# Substitutions in a nanobody against a DUF1798 family protein

The target is a DUF1798 family protein from Bacillaceae: MTEDEQKKLHLQTNKLKELNNEAYGYFKLYSEGEKAADFIETVKPFADQVKEELDEWKPLALEWIKWKKPPYLHPEQIDQMAENFEILSVTCFQKDTKRKKLTERYKSIEYTLSLILQP

The starting nanobody, numbered sequentially rather than by an antibody scheme: QVQLQESGGGLVQAGGSLRLSCAASGSISSIDWMGWYRQAPGKEREFVAAIFRKGITVYADSVKGRFTISRDNAKNTVYLQMNSLKPEDTAVYYCAVIESGSRRFAYWGQGTQVTVSS

Predicted structure:
């Protein structure tokens, strides 16, 4: 894995951490407010952004696992994290989403991303 | 090019039920979102419900608990089960397919009329 590819992976992983924090922020905003998130203006753009970033990120993350062979991170965890993130990107706008379940999903995503950023 | 065919509209008494269907055909490369919008006479088109791939659903507050969206990926078909219908649900219902990754509108059906009498 080239040095440029490693730098790109780190940038993309940090971008995903930012999106994960944005999702948690949306949950706090819409769970406490009375205004519903608009589907076209708010929900869809964010869900699409998360999916696009994950699709660009995942190949490099899987290549990094093959190259470094970390004992603490397997390819299945990458797929599961991506699925969890896509779910979070929609459910973070929904008032009836249970806080505990949303928080667990956020923390699971943060943990997986942090494993890639570790030296 | 995608073609959308809605069915299931009609006249129903308040409190009744209808099930809308929309089959998508044509050159479909990627569909992440399928959904329904509605437009009452003299009003703007409004969001009703959408379903993301893997079954995550979004509903307008006005229909939550009464309407259920579902999809059959093998048939490229989306359904809207409408229960406890009210006169204010009277509208033309439009099926939509929304592509991932852009704000560009997906393809729209011609619409099916739903009329709820009191």
């Amino acid at each position: 894995m080239t040095e440029d590819e490693q730098k790109k992976l780190h940038l993309q992983t940090n971008k995903l951490k930012e999106l994960n924090n944005e999702a948690y922020g949306y949950f706090k905003l819409y769970s406490e407010g009375e205004k519903a998130a608009d589907f076209i203006e708010t929900v869809k753009p964010f869900a699409d952004q998360v999916k696009e970033e994950l699709d660009e990120w995942k190949p490099l993350a899987l290549e990094w696992i093959k190259w470094k062979k970390p004992p603490y991170l397997h390819p299945e965890q990458i797929d599961q994290m991506a699925e969890n993130f896509e779910i979070l990107s929609v459910t973070c706008f929904q008032k009836d989403t249970k806080r505990k379940k949303l928080t667990e999903r956020y923390k699971s995503i943060e943990y997986t991303l942090s494993l890639i950023l570790q030296p | 090019q995608v073609q959308l065919q809605e069915s299931g509209g009609g006249l129903v008494q308040a409190g009744g039920s209808l099930r809308l269907s929309c089959a998508a055909s044509g050159s479909i490369s990627s569909i992440d979102w399928m959904g329904w919008y509605r437009q009452a006479p003299g009003k703007e088109r409004e969001f009703v419900a959408a379903i993301f791939r893997k079954g995550i659903t979004v509903y307008a507050d006005s229909v939550k608990g009464r309407f259920t969206i579902s999809r059959d990926n093998a048939k490229n078909t989306v359904y809207l089960q409408m229960n406890s219908l009210k006169p204010e649900d009277t509208a033309v219902y439009y099926c939509a397919v929304i592509e991932s990754g852009s704000r560009r509108f997906a393809y729209w059906g011609q619409g099916t009329q739903v009329t709820v009498s009191s």

Every structure and change in binding described here is a computed prediction, not a measurement.

## Step 1: I56M

The binder's I56, in CDR2, rests against target I87 and V90. What happens when flexible methionine replaces this branched side chain?

Result: Predicted affinity stays about the same, and isoleucine is kept. Methionine covers the same two residues, suggesting that either hydrophobic shape fits here.

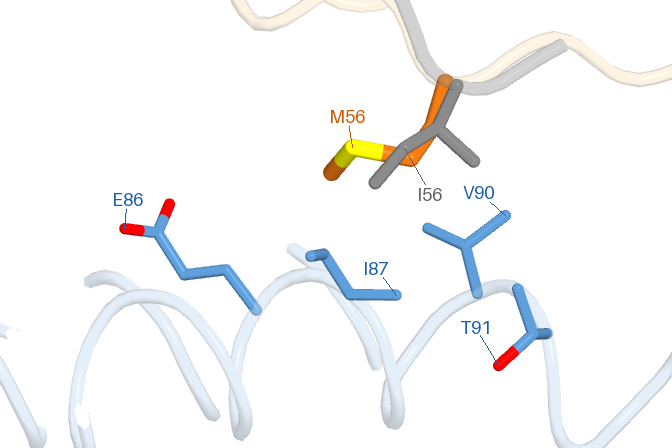
I56M, with the old side chain in gray, the new one in orange, and target E86, I87, V90 and T91 in blue. Each close-up shows one of several predicted models, with close polar atoms joined by dashes; the discussion ignores those that don't recur across predictions.

## Step 2: D32E

In CDR1, binder D32 lies against target K51. Does it matter if the acidic side chain grows by one carbon?

Result: The substitution is predicted to be harmless, but brings no gain and is not kept. Glutamate still meets K51. Binder R53 loses its contacts with target K51 and E86, at no apparent net cost.

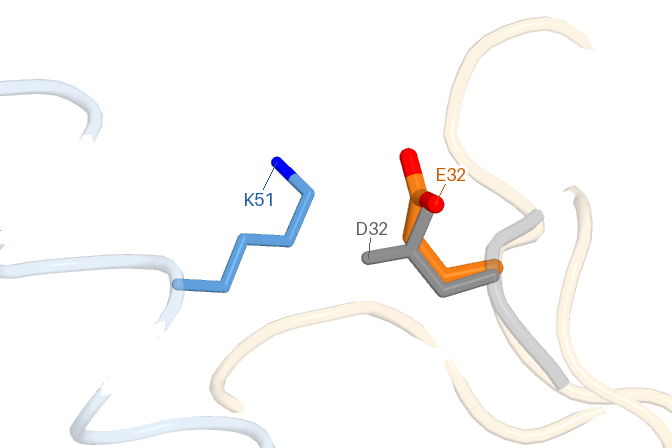
D32E beside target K51.

## Step 3: I98L

Binder I98, in CDR3, sits against target F39 and K44. What does its isomer leucine do there?

Result: Predicted affinity rises, making this the best design so far. Leucine touches the same pair, and the backbone of binder G101 gains a hydrogen bond to target D48. Binder W33 loses contact with target V90, and binder R53 its salt bridge to target E86. Moving the branch point outward may let CDR3 settle more comfortably against the target helix.

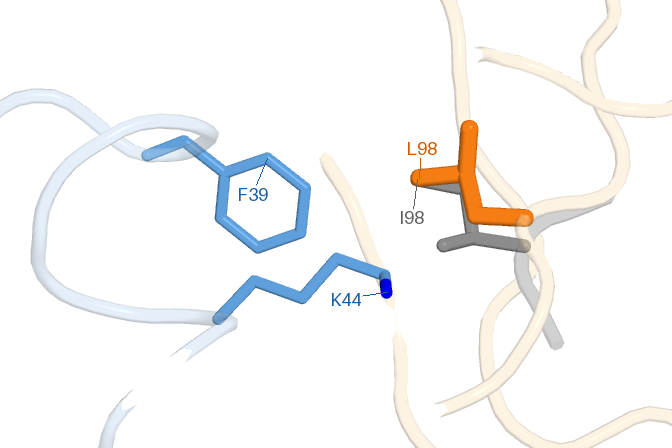
I98L with target F39 and K44.

## Step 4: S100A

The binder's S100, in CDR3, only grazes target K44 and D48. What follows when alanine removes its hydroxyl?

Result: Binding is expected to be much the same, so serine stays. Alanine makes no lasting contact with the target, and the hydroxyl probably contributes little.

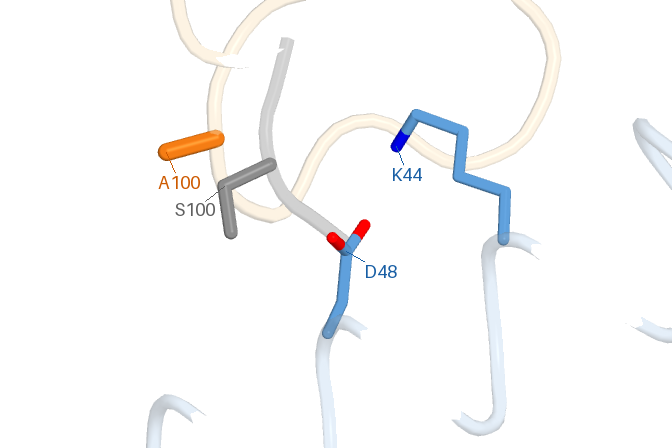
S100A near target K44 and D48.

## Step 5: W33R

Binder W33, in CDR1, lies against target F39 and K44 and hydrogen-bonds to D48. How does arginine fare in its place?

Result: Predicted affinity falls sharply, and tryptophan is retained. The variant cannot be placed reliably on the target, so its contacts are unknown. Arginine could in principle pair with D48, but it probably cannot replace a broad ring that offers both nonpolar surface and a hydrogen bond.

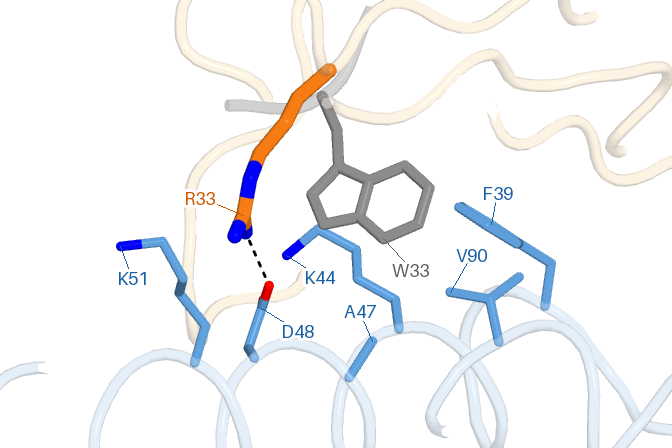
W33R among target F39, K44, A47, D48, K51 and V90.

## Step 6: A50S

The methyl group of binder A50, in CDR2, touches target F39. What is the effect of adding a hydroxyl?

Result: The serine variant is expected to be a weaker binder and is dropped. Serine still touches F39; binder W33 regains target V90, while binder R103 loses a salt bridge to target E41. A likely cost is burying a polar group against a nonpolar ring.

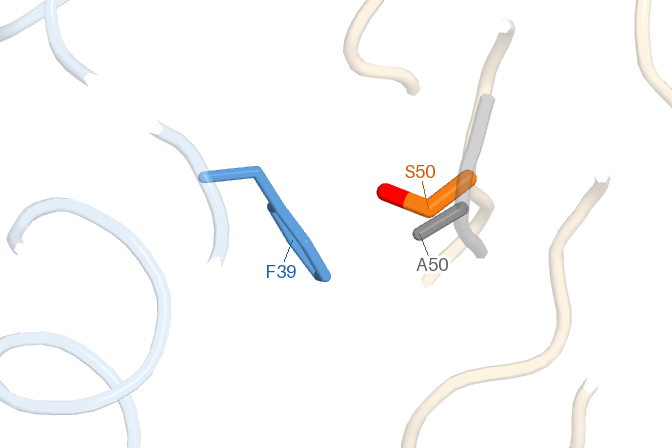
A50S next to target F39.

## Step 7: L98M

Binder L98 contacts target F39 and K44. How does the design respond to unbranched methionine at this CDR3 position?

Result: The substitution is predicted to be very harmful, so leucine remains. Methionine keeps K44 but leaves F39, which binder F105 now touches. Binder E99 and G101 lose their backbone hydrogen bonds to target K44 and D48, and binder R103 its salt bridge to target E41. Leucine's shape seems to position the surrounding loop.

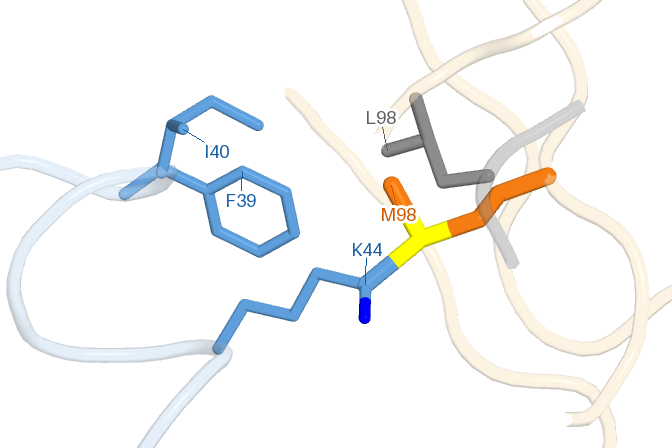
L98M with target F39, I40 and K44.

## Step 8: V58M

In CDR2, binder V58 touches target F39. What comes of the longer reach of methionine?

Result: Predicted affinity hardly moves, and the substitution is not adopted. Methionine reaches target V43 as well as F39, and binder W33 and K64 pick up packing contacts. Binder R103 loses its salt bridge to target E41, so gains and losses may cancel.

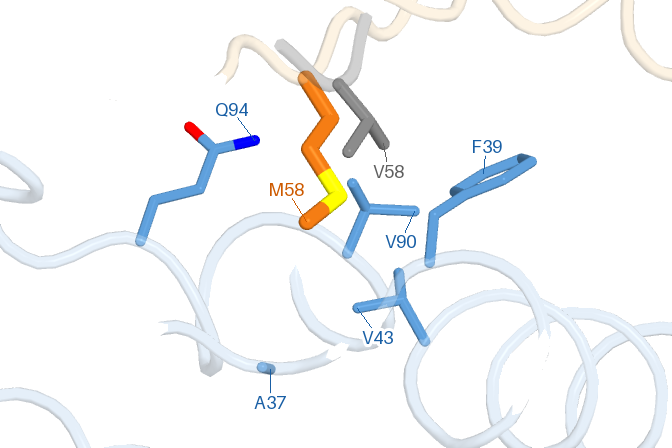
V58M with target A37, F39, V43, V90 and Q94.

## Step 9: G101S

Binder G101, in CDR3, hydrogen-bonds through its backbone to target D48. Does a serine side chain change anything?

Result: The change is predicted to be neutral, and glycine stays. The bond to D48 survives, and binder W33 touches target V90 again. A main-chain bond can plausibly form with either small residue.

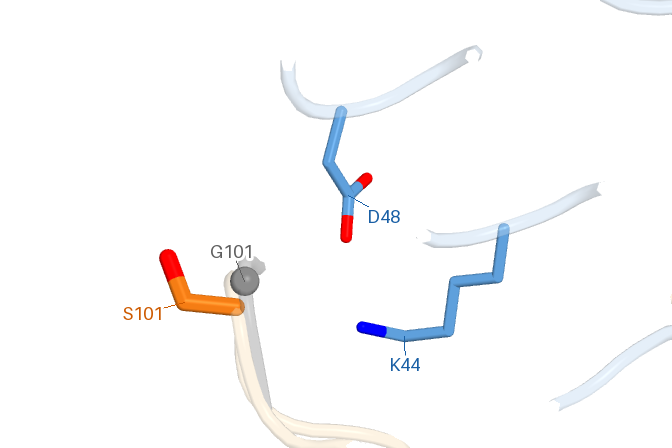
G101S beside target K44 and D48.

## Step 10: V58F

Binder position 58 still holds valine, in contact with target F39. What happens with the aromatic ring of phenylalanine?

Result: Predicted affinity rises greatly, and this becomes the best design so far. The ring meets target F39, V43, V90, F93 and Q94, apparently filling a largely hydrophobic hollow that valine leaves open and methionine fills only partly.

The neighbouring contacts shift too. Binder Y59 takes over from T57 in making a backbone hydrogen bond to target Q94, while binder D61 and W33 meet target K95 and V90, respectively. The gain comes despite binder K64 losing its salt bridge to target D96, and binder E99 its backbone bond to target K44.

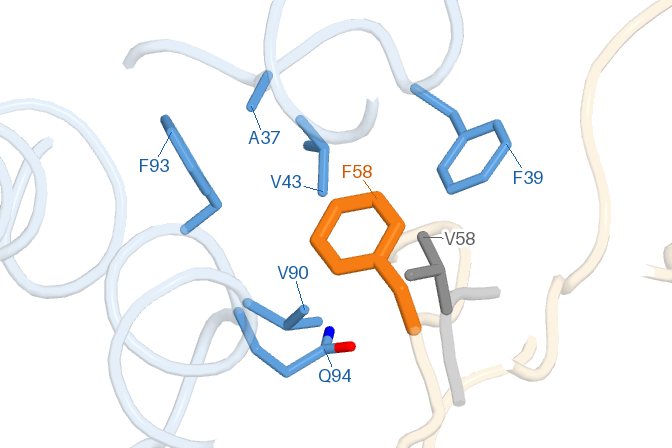
V58F among target A37, F39, V43, V90, F93 and Q94.

## Step 11: F58S

Binder F58 is surrounded by target F39, V43, V90, F93 and Q94. How does small, polar serine compare?

Result: This variant is expected to be a much weaker binder, so phenylalanine is kept. Serine touches only F39, and binder Y59 and D61 lose their new contacts. The earlier polar links of binder T57, K64 and E99 return, but they seem a poor exchange for the ring's packing.

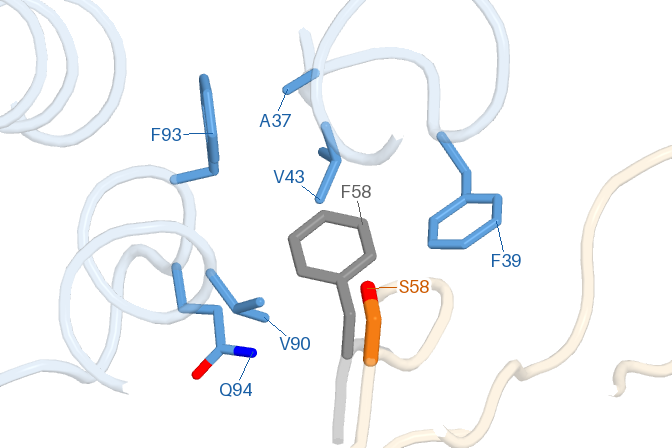
F58S with target A37, F39, V43, V90, F93 and Q94.

## Step 12: I31K

Binder I31, in CDR1, has no consistent contact with the target. Does a positively charged lysine there make a difference?

Result: The substitution is predicted to be helpful and joins the best design so far. Lysine makes no consistent contact either, so direct interactions do not explain the gain.

Elsewhere, binder W33 reaches target A47, binder E99 regains its backbone bond to target K44, and binder R53 replaces K54 as the salt-bridge partner of target E86. Binder I56 loses target V90. The effect may be indirect, through how the loops sit.

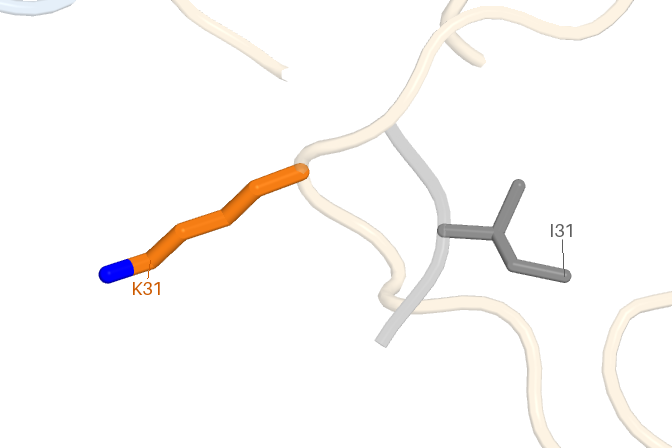
I31K, with the old binder laid onto the new pose and no target residue close enough to draw.

## Step 13: R103K

In CDR3, binder R103 leans on target I40 and forms a salt bridge with E41. What if lysine carries the charge instead?

Result: Predicted affinity holds steady, and arginine stays. Lysine preserves both interactions and also packs against E41, so the two basic residues appear interchangeable here.

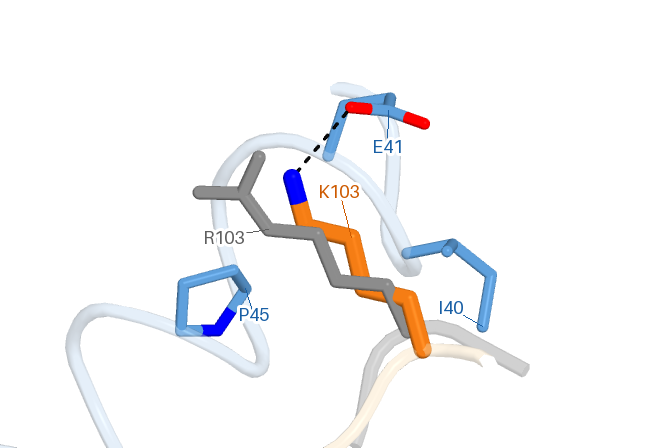
R103K near target I40, E41 and P45.

## Step 14: S100A

Binder S100 still just brushes target K44 and D48. How does alanine fare now that the binder carries F58 and K31?

Result: Again the substitution is predicted to be harmless, and it is not carried forward. Alanine brushes the same residues, which supports the idea that the hydroxyl does little.

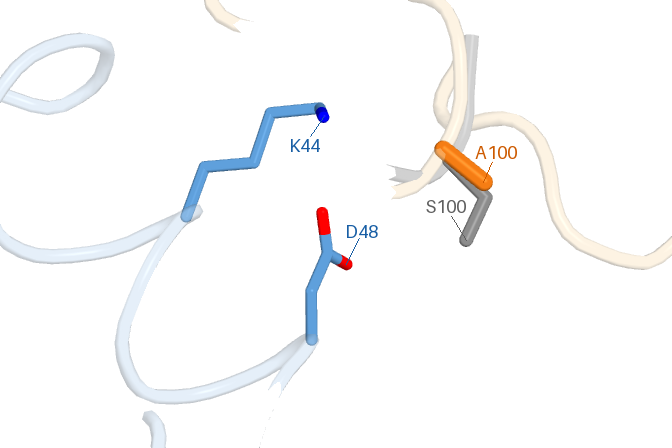
S100A with target K44 and D48.

## Step 15: R103S

Binder R103 contacts target I40 and pairs with E41. What happens when serine removes both its length and its charge?

Result: Little changes in predicted affinity, and arginine is retained. Serine loses the salt bridge and scarcely reaches I40. The ion pair may be worth little because water competes well for both charges.

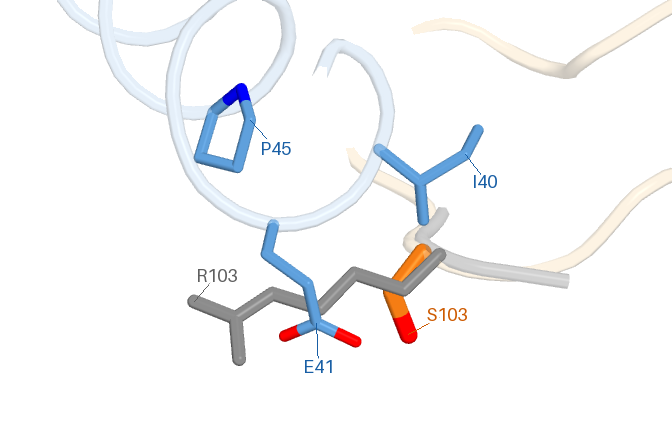
R103S with target I40, E41 and P45.

## Step 16: T57A

Binder T57, in CDR2, makes only glancing contact with target V90 and Q94. What does trimming it to alanine do?

Result: The variant is expected to bind about equally well and is not adopted. Alanine has the same faint contacts, and binder I56 regains target V90. Threonine's side chain seems to add little to the interface.

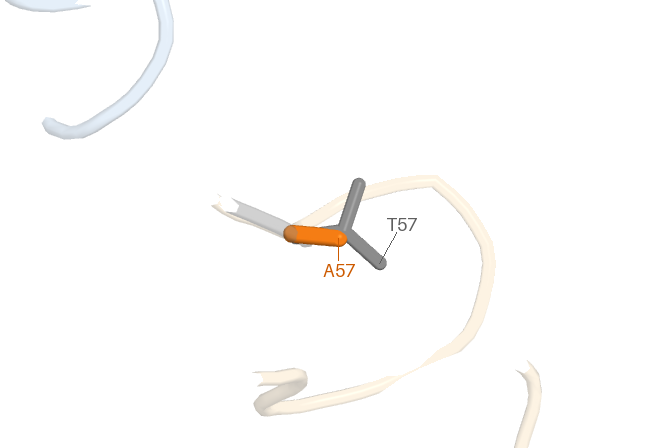
T57A, with no target residue near enough to be drawn.

## Step 17: F52Y

Binder F52, in CDR2, rests against target K51. How does a hydroxyl on the ring affect the design?

Result: Predicted affinity is essentially unchanged, so phenylalanine stays. Tyrosine only skims target A47, D48 and K51. Binder R53 moves against the like-charged K51, binder I56 regains target V90, and binder R103 leaves target I40. These shifts may roughly balance.

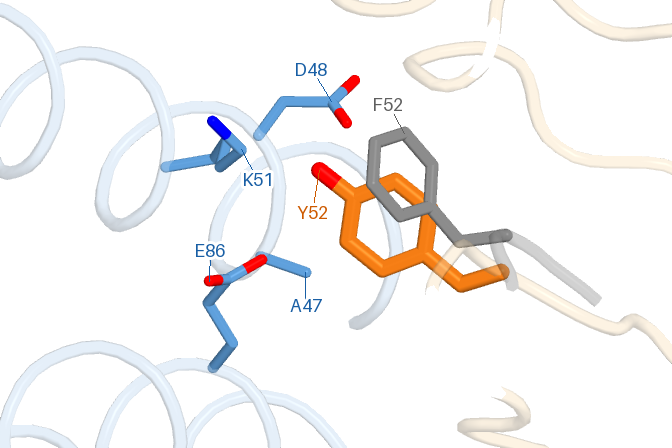
F52Y among target A47, D48, K51 and E86.

## Step 18: Y59H

The backbone of binder Y59, in CDR2, hydrogen-bonds to target Q94. What follows from a swap to histidine?

Result: The swap is predicted to be neutral and is not kept. Histidine makes the same bond, and binder I56 again touches target V90. The choice of ring probably matters little because the main chain does the bonding.

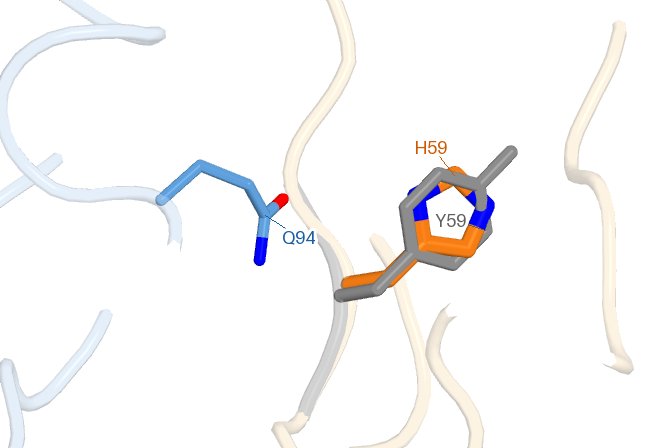
Y59H beside target Q94.

## Step 19: I56T

Binder I56 now lies against target E86 and I87. How does threonine, also branched but smaller and polar, compare?

Result: Predicted affinity falls, and isoleucine remains. Threonine touches target V90 instead, while binder R53 loses its salt bridge to target E86 and binder R103 its contact with target I40. Since methionine is tolerated in the starting design, this position seems to need nonpolar bulk more than branching.

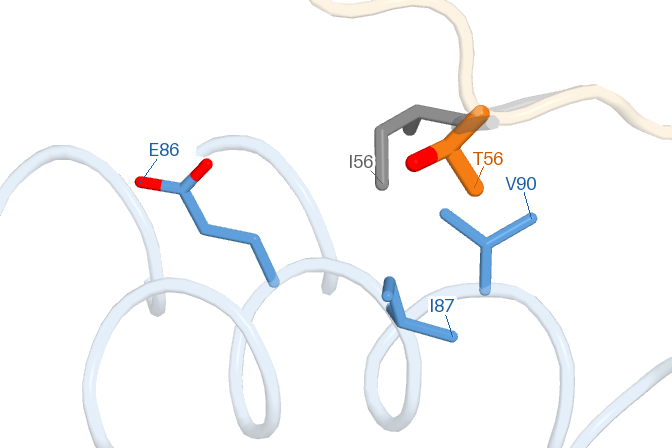
I56T with target E86, I87 and V90.

## The design with I31K, V58F and I98L

The best design overall carries these three substitutions and is expected to be a much stronger binder than the starting nanobody.

Its sequence: QVQLQESGGGLVQAGGSLRLSCAASGSISSKDWMGWYRQAPGKEREFVAAIFRKGITFYADSVKGRFTISRDNAKNTVYLQMNSLKPEDTAVYYCAVLESGSRRFAYWGQGTQVTVSS

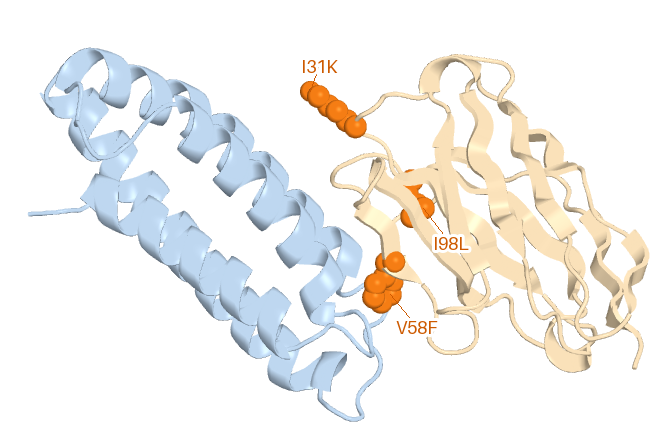
The whole final complex, with the target in pale blue, the binder in pale orange, and the side chains changed by I31K, V58F and I98L as orange spheres.

## What does this target want from a binder?

The predictions favor close nonpolar packing around target F39, V43, V90 and F93. Phenylalanine at binder position 58 gives the largest predicted gain, and tryptophan at 33 covers F39 while hydrogen-bonding to target D48. Binder F47 and A50 also line F39, and a sizeable hydrophobic residue at 56 suits the surface around target I87.

In CDR3, they favor leucine at 98 over isoleucine and especially methionine. It ends up against target I40 and K44, with the loop's backbone bonded to target K44 and D48. Lysine is preferred to isoleucine at binder position 31, though no direct contact explains why. Binder positions 32, 52, 57, 59, 100, 101 and 103 tolerate the substitutions tried without predicted benefit.

The changes to avoid, by these predictions, are arginine at binder position 33, methionine at 98, and small polar side chains at 50, 56 or 58.